Mutations in a minibinder modelled against a Roseateles DUF3455 domain-containing protein

Target sequence (from unclassified Roseateles, possibly one domain of the protein): MPDEPTAAGNAIAIKIPEVPATLRPADGSRLLLQVHATGVQIYECAQGANSAWEWQFRGPEATLFNASGAKVGDHGAGPFWRLEDGSRIVGQVKASSPAPTAGAIPWLLLSVKSRSGVGGLDPVDAVQRINTVGGVAPPASECVAAATGRTVRIGYSADYLFWGVAPSR

Starting binder, 76 residues: QELLSAEELYQRMENVVEKLQYGMMRPGGMTPEQLEEFEREMEEYERQARRYPRERREFEEERRRFRALVRELRRR

The two are predicted to dock like this:
């Protein structure tokens, strides 16, 4: 009897796009989890340190879905990722690269700065943000003194890949 | 004239590093003028950090992270 793969979405062959070398996880890393994120990037029009008005990034607010389309967690400022099992990690950006799609936020490689809770994110030590769509701040010309304090929620989607080196070295 | 405790100083340095990290996460992330202002701010914190030699290792770690991020942001 052949071994039946689970129908819970983890049987889907993961199509990992080509990424720049700077975004590749450490040698020996294995892909542990993939989620699709939809949500917003939040910007506030505020006067910067040099008196210029600009859209200042305040963080993401996104929902995480597995391959079956089920919600499995959330993603917010820190940046953090949190699964419904209670595990949570905070990332630290190591590298970025422009998205291949015009008008999309960059692709990223992050390490894990801290973790809390217990669950599926426990073995994770790197995160990639790839396949980004949207999320870019409005034109700079729309952030002028009269718009000070205005916040905008810009739609975006992305895939997040979670990598770990198991067994740990 | 603002005298910060070692703990307050470390927190201020961490906040600067966090803001630079956010600049890397979005296109066009940080203007040269913003970056220069953060450089001045970090220089002041480094100056005050000399008052706390026992905590020097922690301050130098944040300084290194800051400089790495500045280098990456200027390459873009």
């Amino acid at each position: 009897m052949p071994d039946e793969p689970t129908a819970a979405g983890n049987a889907i062959a993961i199509k990992i796009p080509e990424v720049p070398a700077t975004l590749r996880p450490a040698d020996g890393s294995r892909l542990l989890l993939q989620v699709h994120a939809t949500g917003v990037q939040i910007y506030e029009c505020a006067q910067g340190a040099n008196s210029a008005w600009e859209w200042q990034f305040r963080g993401p607010e996104a929902t995480l879905f597995n391959a079956s389309g089920a919600k499995v967690g959330d993603h917010g400022a820190g940046p953090f990722w949190r699964l419904e099992d209670g595990s949570r990690i905070v990332g630290q950006v190591k590298a970025s690269s422009p998205a291949p799609t015009a008008g999309a936020i960059p692709w990223l490689l992050l390490s894990v700065k801290s973790r809390s809770g217990v669950g599926g994110l426990d073995p994770v030590d790197a995160v990639q943000r790839i396949n980004t769509v949207g999320g870019v701040a409005p034109p700079a010309s729309e952030c002028v003194a009269a718009a000070t304090g205005r916040t905008v929620r810009i739609g975006y989607s992305a895939d997040y890949l979670f990598w770990g080196v198991a067994p740990s070295r | 004239q603002e005298l910060l405790s070692a703990e307050e100083l470390y927190q201020r340095m961490e906040n600067v590093v966090e803001k630079l990290q956010y600049g890397m996460m979005r296109p066009g992330g940080m203007t040269p003028e913003q970056l220069e202002e953060f450089e001045r701010e970090m220089e002041e914190y480094e100056r005050q950090a000399r008052r706390y030699p026992r905590e020097r290792r922690e301050f130098e770690e944040e300084r290194r992270r800051f400089r790495a991020l500045v280098r990456e942001l200027r390459r873009r």

The target site comprised strand residues, including Y43, F57, R58, G91–S97, L108, K113 and R129, loop residues, including A49, N50, A77–P79, A104–P106 and V136, and helical T22. All structures and binding outcomes here were computed, and none came from an assay. Each round mutated the best design so far, called the working design, and was compared with it.

1. The first round introduced Q34→A in binder helix 2 and R65→Y in helix 3. Neither original residue had assignable contacts, because the starting binder could not be placed reliably. Swapped in together, the mutations greatly boosted predicted binding, and the variant became the working design. Y65 packed against target Q92 and V93 and hydrogen-bonded to the V93 backbone, whereas A34 made no consistent contact. A ring bearing a hydroxyl plausibly suited this strand, although neither mutation was tried alone.

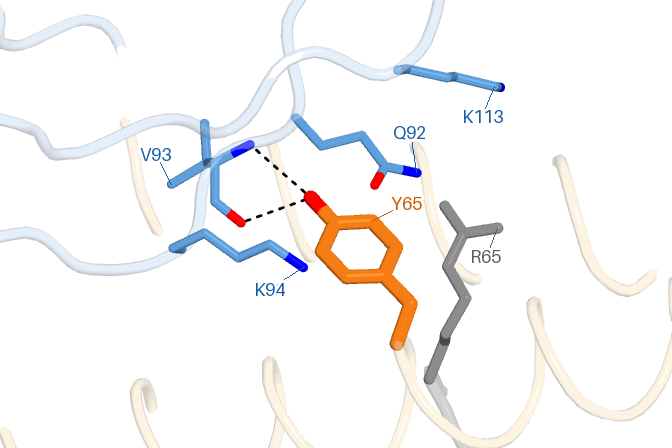
R65→Y near target Q92, V93, K94 and K113, with the old side chain gray, the new one orange and target residues blue. The close-ups each come from a single predicted structure, whose polar contacts are dashed; the text counts only contacts that most of the models share.

2. Y22→M in helix 1 was combined with R26→I and P27→F in the following loop. Y22 had rested on target F57, R26 had grazed E54 and P106, and P27 had packed against P106 and V136. This binder was a weaker predicted hit than the working design and was dropped. M22 still met F57 and I26 lay against Y43 and F57, but F27 only brushed P106. The pose shifted, and binder L73 reached target V93 while M24 lost A95 and S96. The bulkier loop may have pulled helix 1 away from that strand.

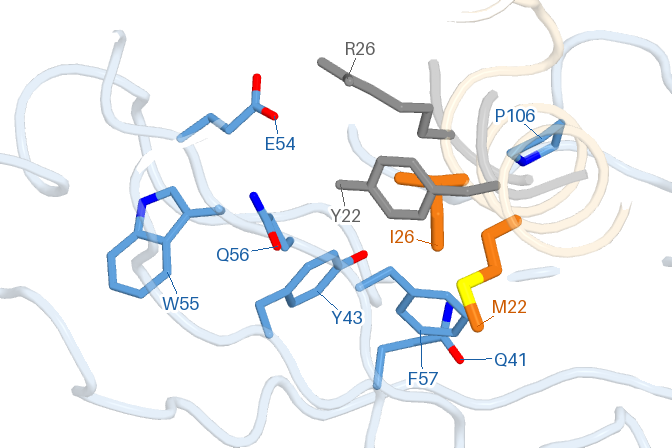
R26→I and Y22→M near target Y43, E54, F57 and P106.

3. Q21→V and Y22→L replaced neighbours in helix 1 that had, respectively, hydrogen-bonded to the target V93 backbone and packed against F57. Assessed against the working design, the variant's predicted binding was far worse, and it was discarded. No reliable pose emerged. Valine cannot form a side-chain hydrogen bond and leucine lacks an aromatic face, so either loss could have mattered.

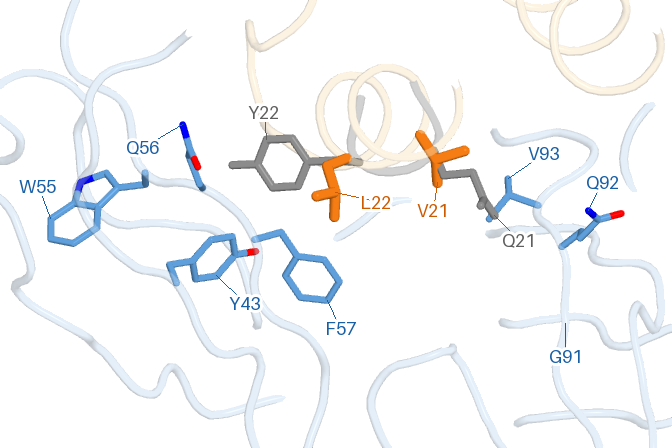
Q21→V and Y22→L laid onto the earlier pose, near target Y43, F57, Q92 and V93.

4. Y22→E was paired with E72→D in helix 3. Y22 had contacted target F57, and E72 had lain against A95. With these in place, the target was predicted to be engaged far worse than by the working design, which was retained. The binder could no longer be positioned with confidence. A carboxylate is a poor partner for a phenyl ring, and the shorter aspartate may also have fallen short of A95.

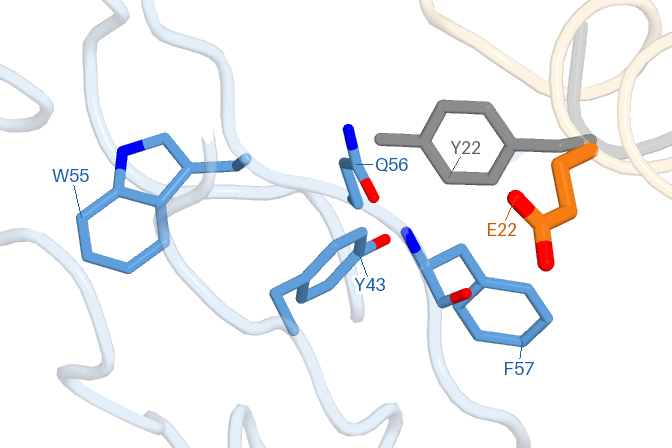
Y22→E laid onto the earlier pose, near target Y43, W55, Q56 and F57.

5. E14→L in helix 1 and E72→P replaced glutamates that had formed a salt bridge with target K113 and packed against A95, respectively. The two changes severely impaired modelled binding and were not kept. The pose was again uncertain. Leucine cannot pair with a lysine's charge, and proline probably disturbed helix 3, but their effects were not separated.

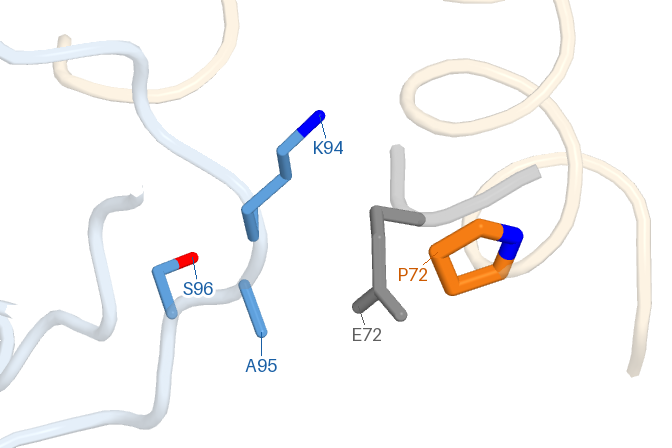
E72→P laid onto the earlier pose, near target K94, A95 and S96.

6. M24→L in helix 1 accompanied R76→Q at the binder's C terminus. M24 had packed against target V93, A95 and S96, and both its backbone and R76 had hydrogen-bonded to S96. The double mutant was a stronger predicted hit and became the working design. L24 kept V93 and the backbone bond, while Q76 bonded to both the side chain and backbone of S96. Binder E72 also gained a bond to that backbone, although M25 lost target P79. The more compact side chains may have let helix 3 settle against the strand.

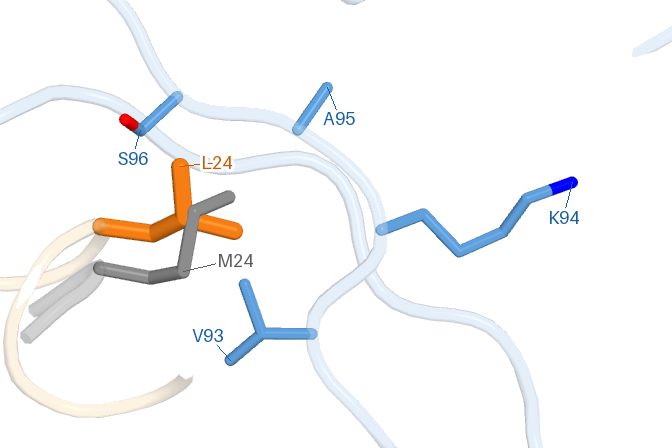
M24→L near target V93, K94, A95 and S96.

7. Y65→I and L69→A both lay in helix 3. Y65 had packed on target Q92 and bonded to the V93 backbone, and L69 had lightly touched V93. The variant's computed binding was judged far worse, and it was rejected. I65 retained Q92 without the hydrogen bond, and A69 had no persistent contact. Binder R75 lost its bonds to target T22 and S96, M25 exchanged L108 for P79, and Q21 packed against Q92 and V93. Losing the tyrosine hydroxyl, the leucine's bulk or both probably loosened helix 3.

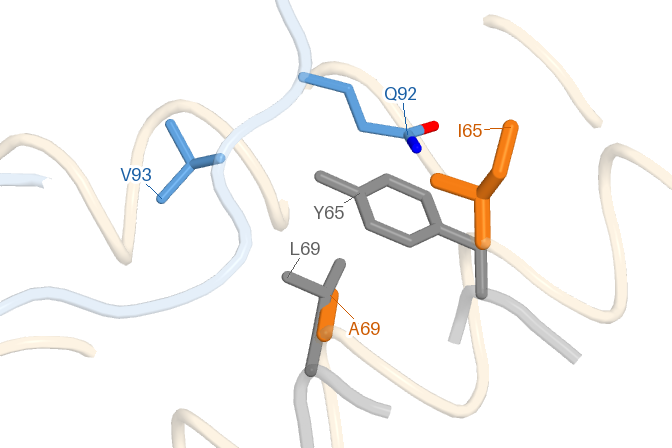
Y65→I and L69→A near target Q92 and V93.

8. T31→S altered a binder loop residue with no regular target contact. With serine in place, the target was predicted to be engaged about as well as before, and the working design was unchanged. S31 likewise stayed clear of the target, consistent with a dispensable methyl group. Binder R75 lost its hydrogen bond to target T22 at no evident cost.

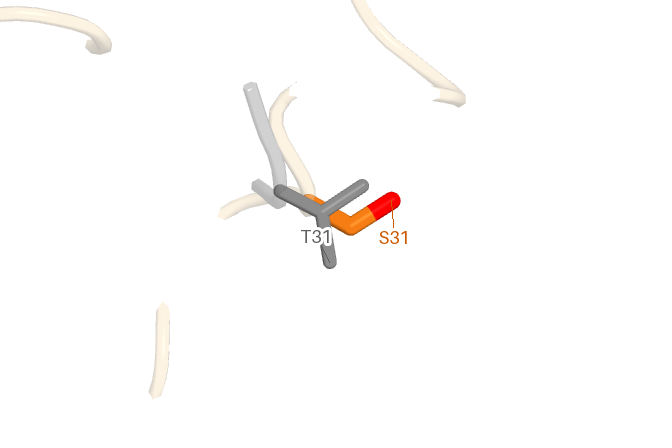
T31→S, with no target residue close enough to be drawn.

9. E18→Q neutralised a helix 1 residue that had made no lasting target contact. The change left predicted binding essentially unaltered and was not adopted. Q18 also made none, suggesting that charge mattered little here. The bond from binder R75 to target T22 again disappeared.

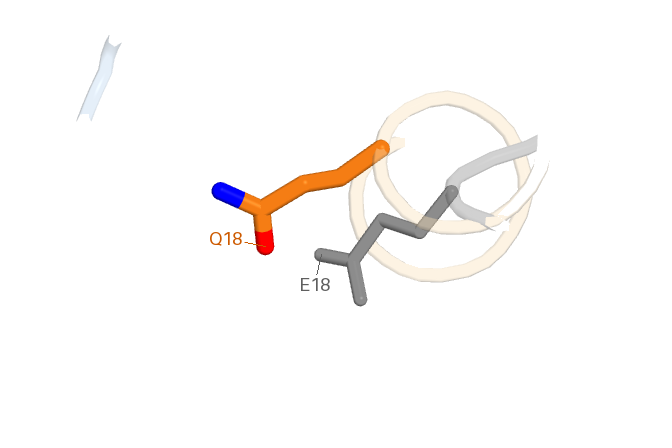
E18→Q, with no target residue near enough to be shown.

10. Q21→Y, E72→Q and Q76→F were introduced together. Q21 had brushed target Q92 and V93, E72 had packed on A95 and bonded to the S96 backbone, and Q76 had also bonded to S96. This binder was a far weaker predicted hit and was set aside. It had no dependable pose. Phenylalanine could not reproduce the Q76 side-chain bonding, and tyrosine may have crowded the strand, but no single cause was established.

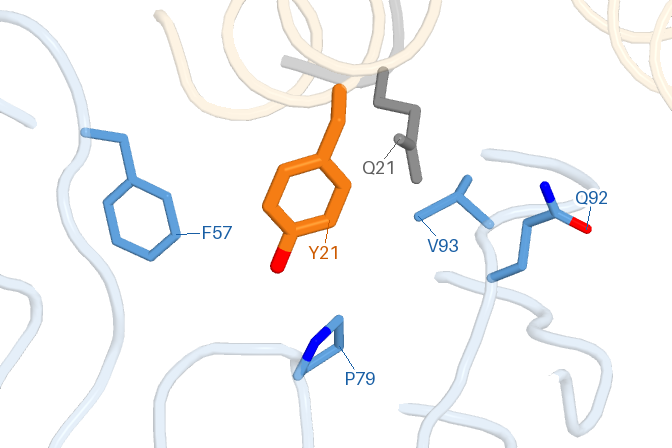
Q21→Y near target F57, P79, Q92 and V93.

11. R26→K and T31→S in the loop were combined with E33→S in helix 2. R26 had grazed target P106, and the other two had no steady contacts. Compared with the working design, the variant's predicted binding was better, and all three mutations were carried forward. K26 still only grazed P106 and neither serine engaged consistently, so the contacts did not explain the gain. Since T31→S alone had been neutral, the other mutations or the combination were probably responsible.

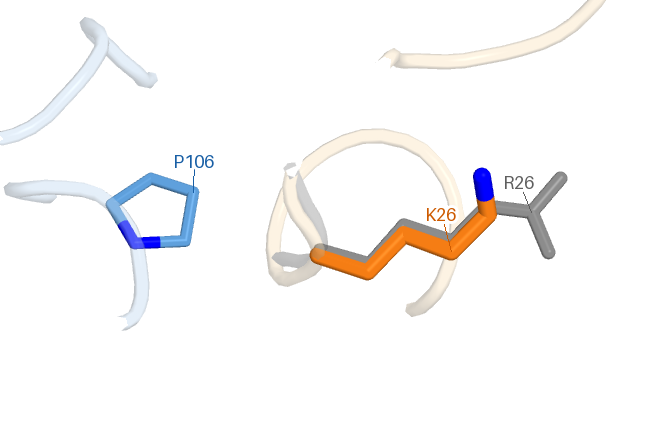
R26→K near target P106.

12. K26→F replaced the loop lysine that had skimmed target P106. With phenylalanine in place, modelled engagement was worse, and K26 was retained. F26 packed against target Y43 and F57, and binder Q21 gained a bond to the V93 backbone, but Y22 lost Y43. The new ring may have competed with Y22 for the same aromatic patch.

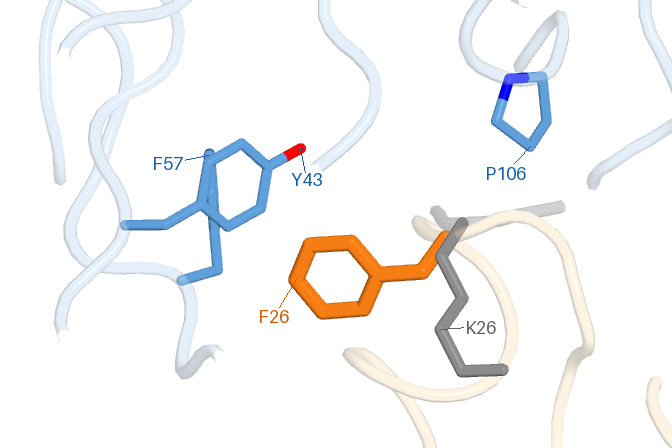
K26→F near target Y43, F57 and P106.

13. L24→M restored the original residue where leucine had packed on target V93 and made a backbone bond to S96. The reversion impaired predicted binding, so leucine stayed. M24 added packing on A95 and S96, binder Q21 bonded to the V93 backbone, and M25 regained P79, but E72 lost its bond to the S96 backbone. This isolated a preference for leucine, perhaps because methionine encroached on the space used by E72.

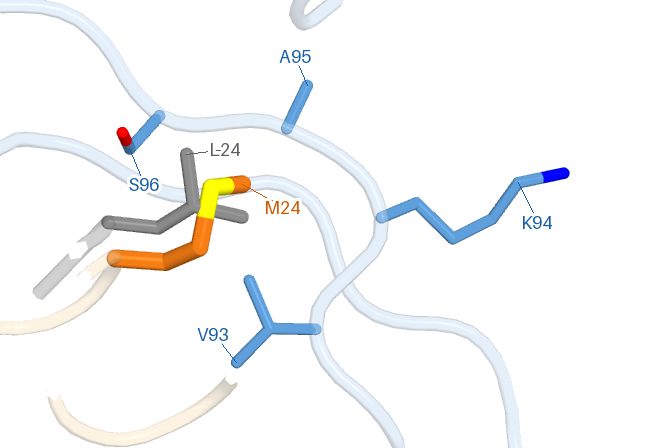
L24→M near target V93, K94, A95 and S96.

14. K26→R and P27→G changed adjacent loop residues. K26 had lightly touched target P106, and P27 had packed against P106 and V136. The resulting binder was a much weaker predicted hit and was not kept. R26 lay on Y43 and F57, G27 only skimmed P106, and the pose shifted. Binder Q21 gained contacts with Q92 and V93, and Y22 traded Y43 for a bond to the G78 backbone, but Y65 lost both Q92 and V93. Earlier working designs had tolerated R26, so glycine's flexibility and lack of a side chain were the likelier cause.

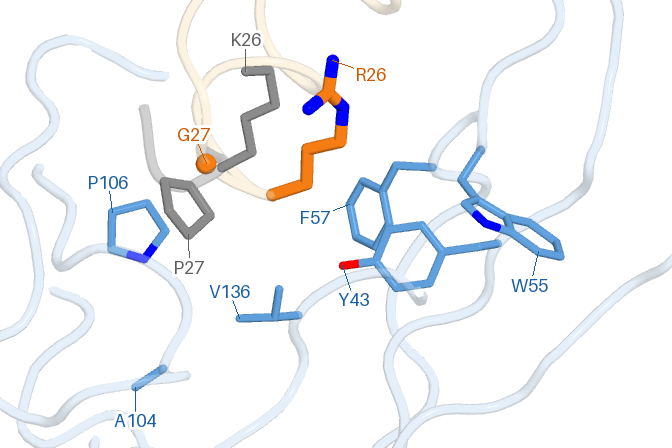
K26→R and P27→G near target Y43, F57, P106 and V136.

15. P27→A alone replaced the proline resting on target P106 and V136. The variant's computed binding was judged better, and it became the working design. A27 retained V136. Binder E14 formed a salt bridge with target K113, and Q21 packed against V93 and bonded to its backbone, while Y22 lost Y43 and Q76 lost its bond to the S96 side chain. Alanine may have relaxed the loop while preserving a small nonpolar contact that neither glycine nor phenylalanine had supplied.

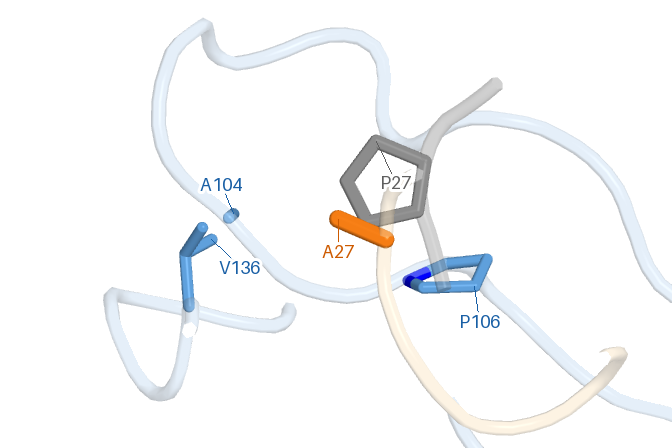
P27→A near target A104, P106 and V136.

The round 15 design was the best overall, with a confidently modelled interface and far better predicted binding than the start. It carried M24→L, R26→K, P27→A, T31→S, E33→S, Q34→A, R65→Y and R76→Q.

Final binder: QELLSAEELYQRMENVVEKLQYGLMKAGGMSPSALEEFEREMEEYERQARRYPRERREFEEERRYFRALVRELRRQ

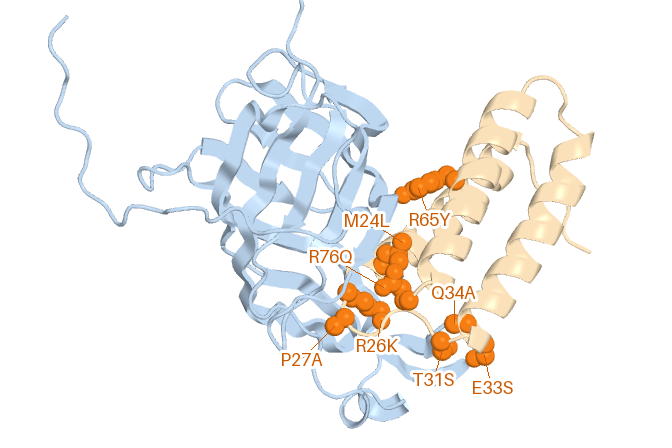
The final complex, with the target pale blue, the binder pale orange and side chains differing from the start as orange spheres.

Overall, the predictions favored a binder that gripped the target's Q92–S96 strand through packing and backbone hydrogen bonds. This called for polar groups at binder Q21 and Y65 facing V93, leucine at 24, and hydrogen-bonding E72, R75 and Q76 around S96. Binder Y22 offered an aromatic ring to target F57 and R58, and acidic E14 paired with K113. M25, never mutated, filled a nonpolar patch formed by F57, P79, V93 and L108. The loop favored lysine at 26 and a small alanine at 27, against V136. In the final model, binder S31, S33 and A34 also met target N50, and E37 and F38 met A49, although the value of these contacts was not isolated.

The predictions disfavored methionine at 24 and side chains at 26 that moved onto target Y43 and F57, even though both added packing. Variants that replaced Y22, Y65 or E72, or placed glycine or phenylalanine at 27, also fared worse, always in combination with other mutations.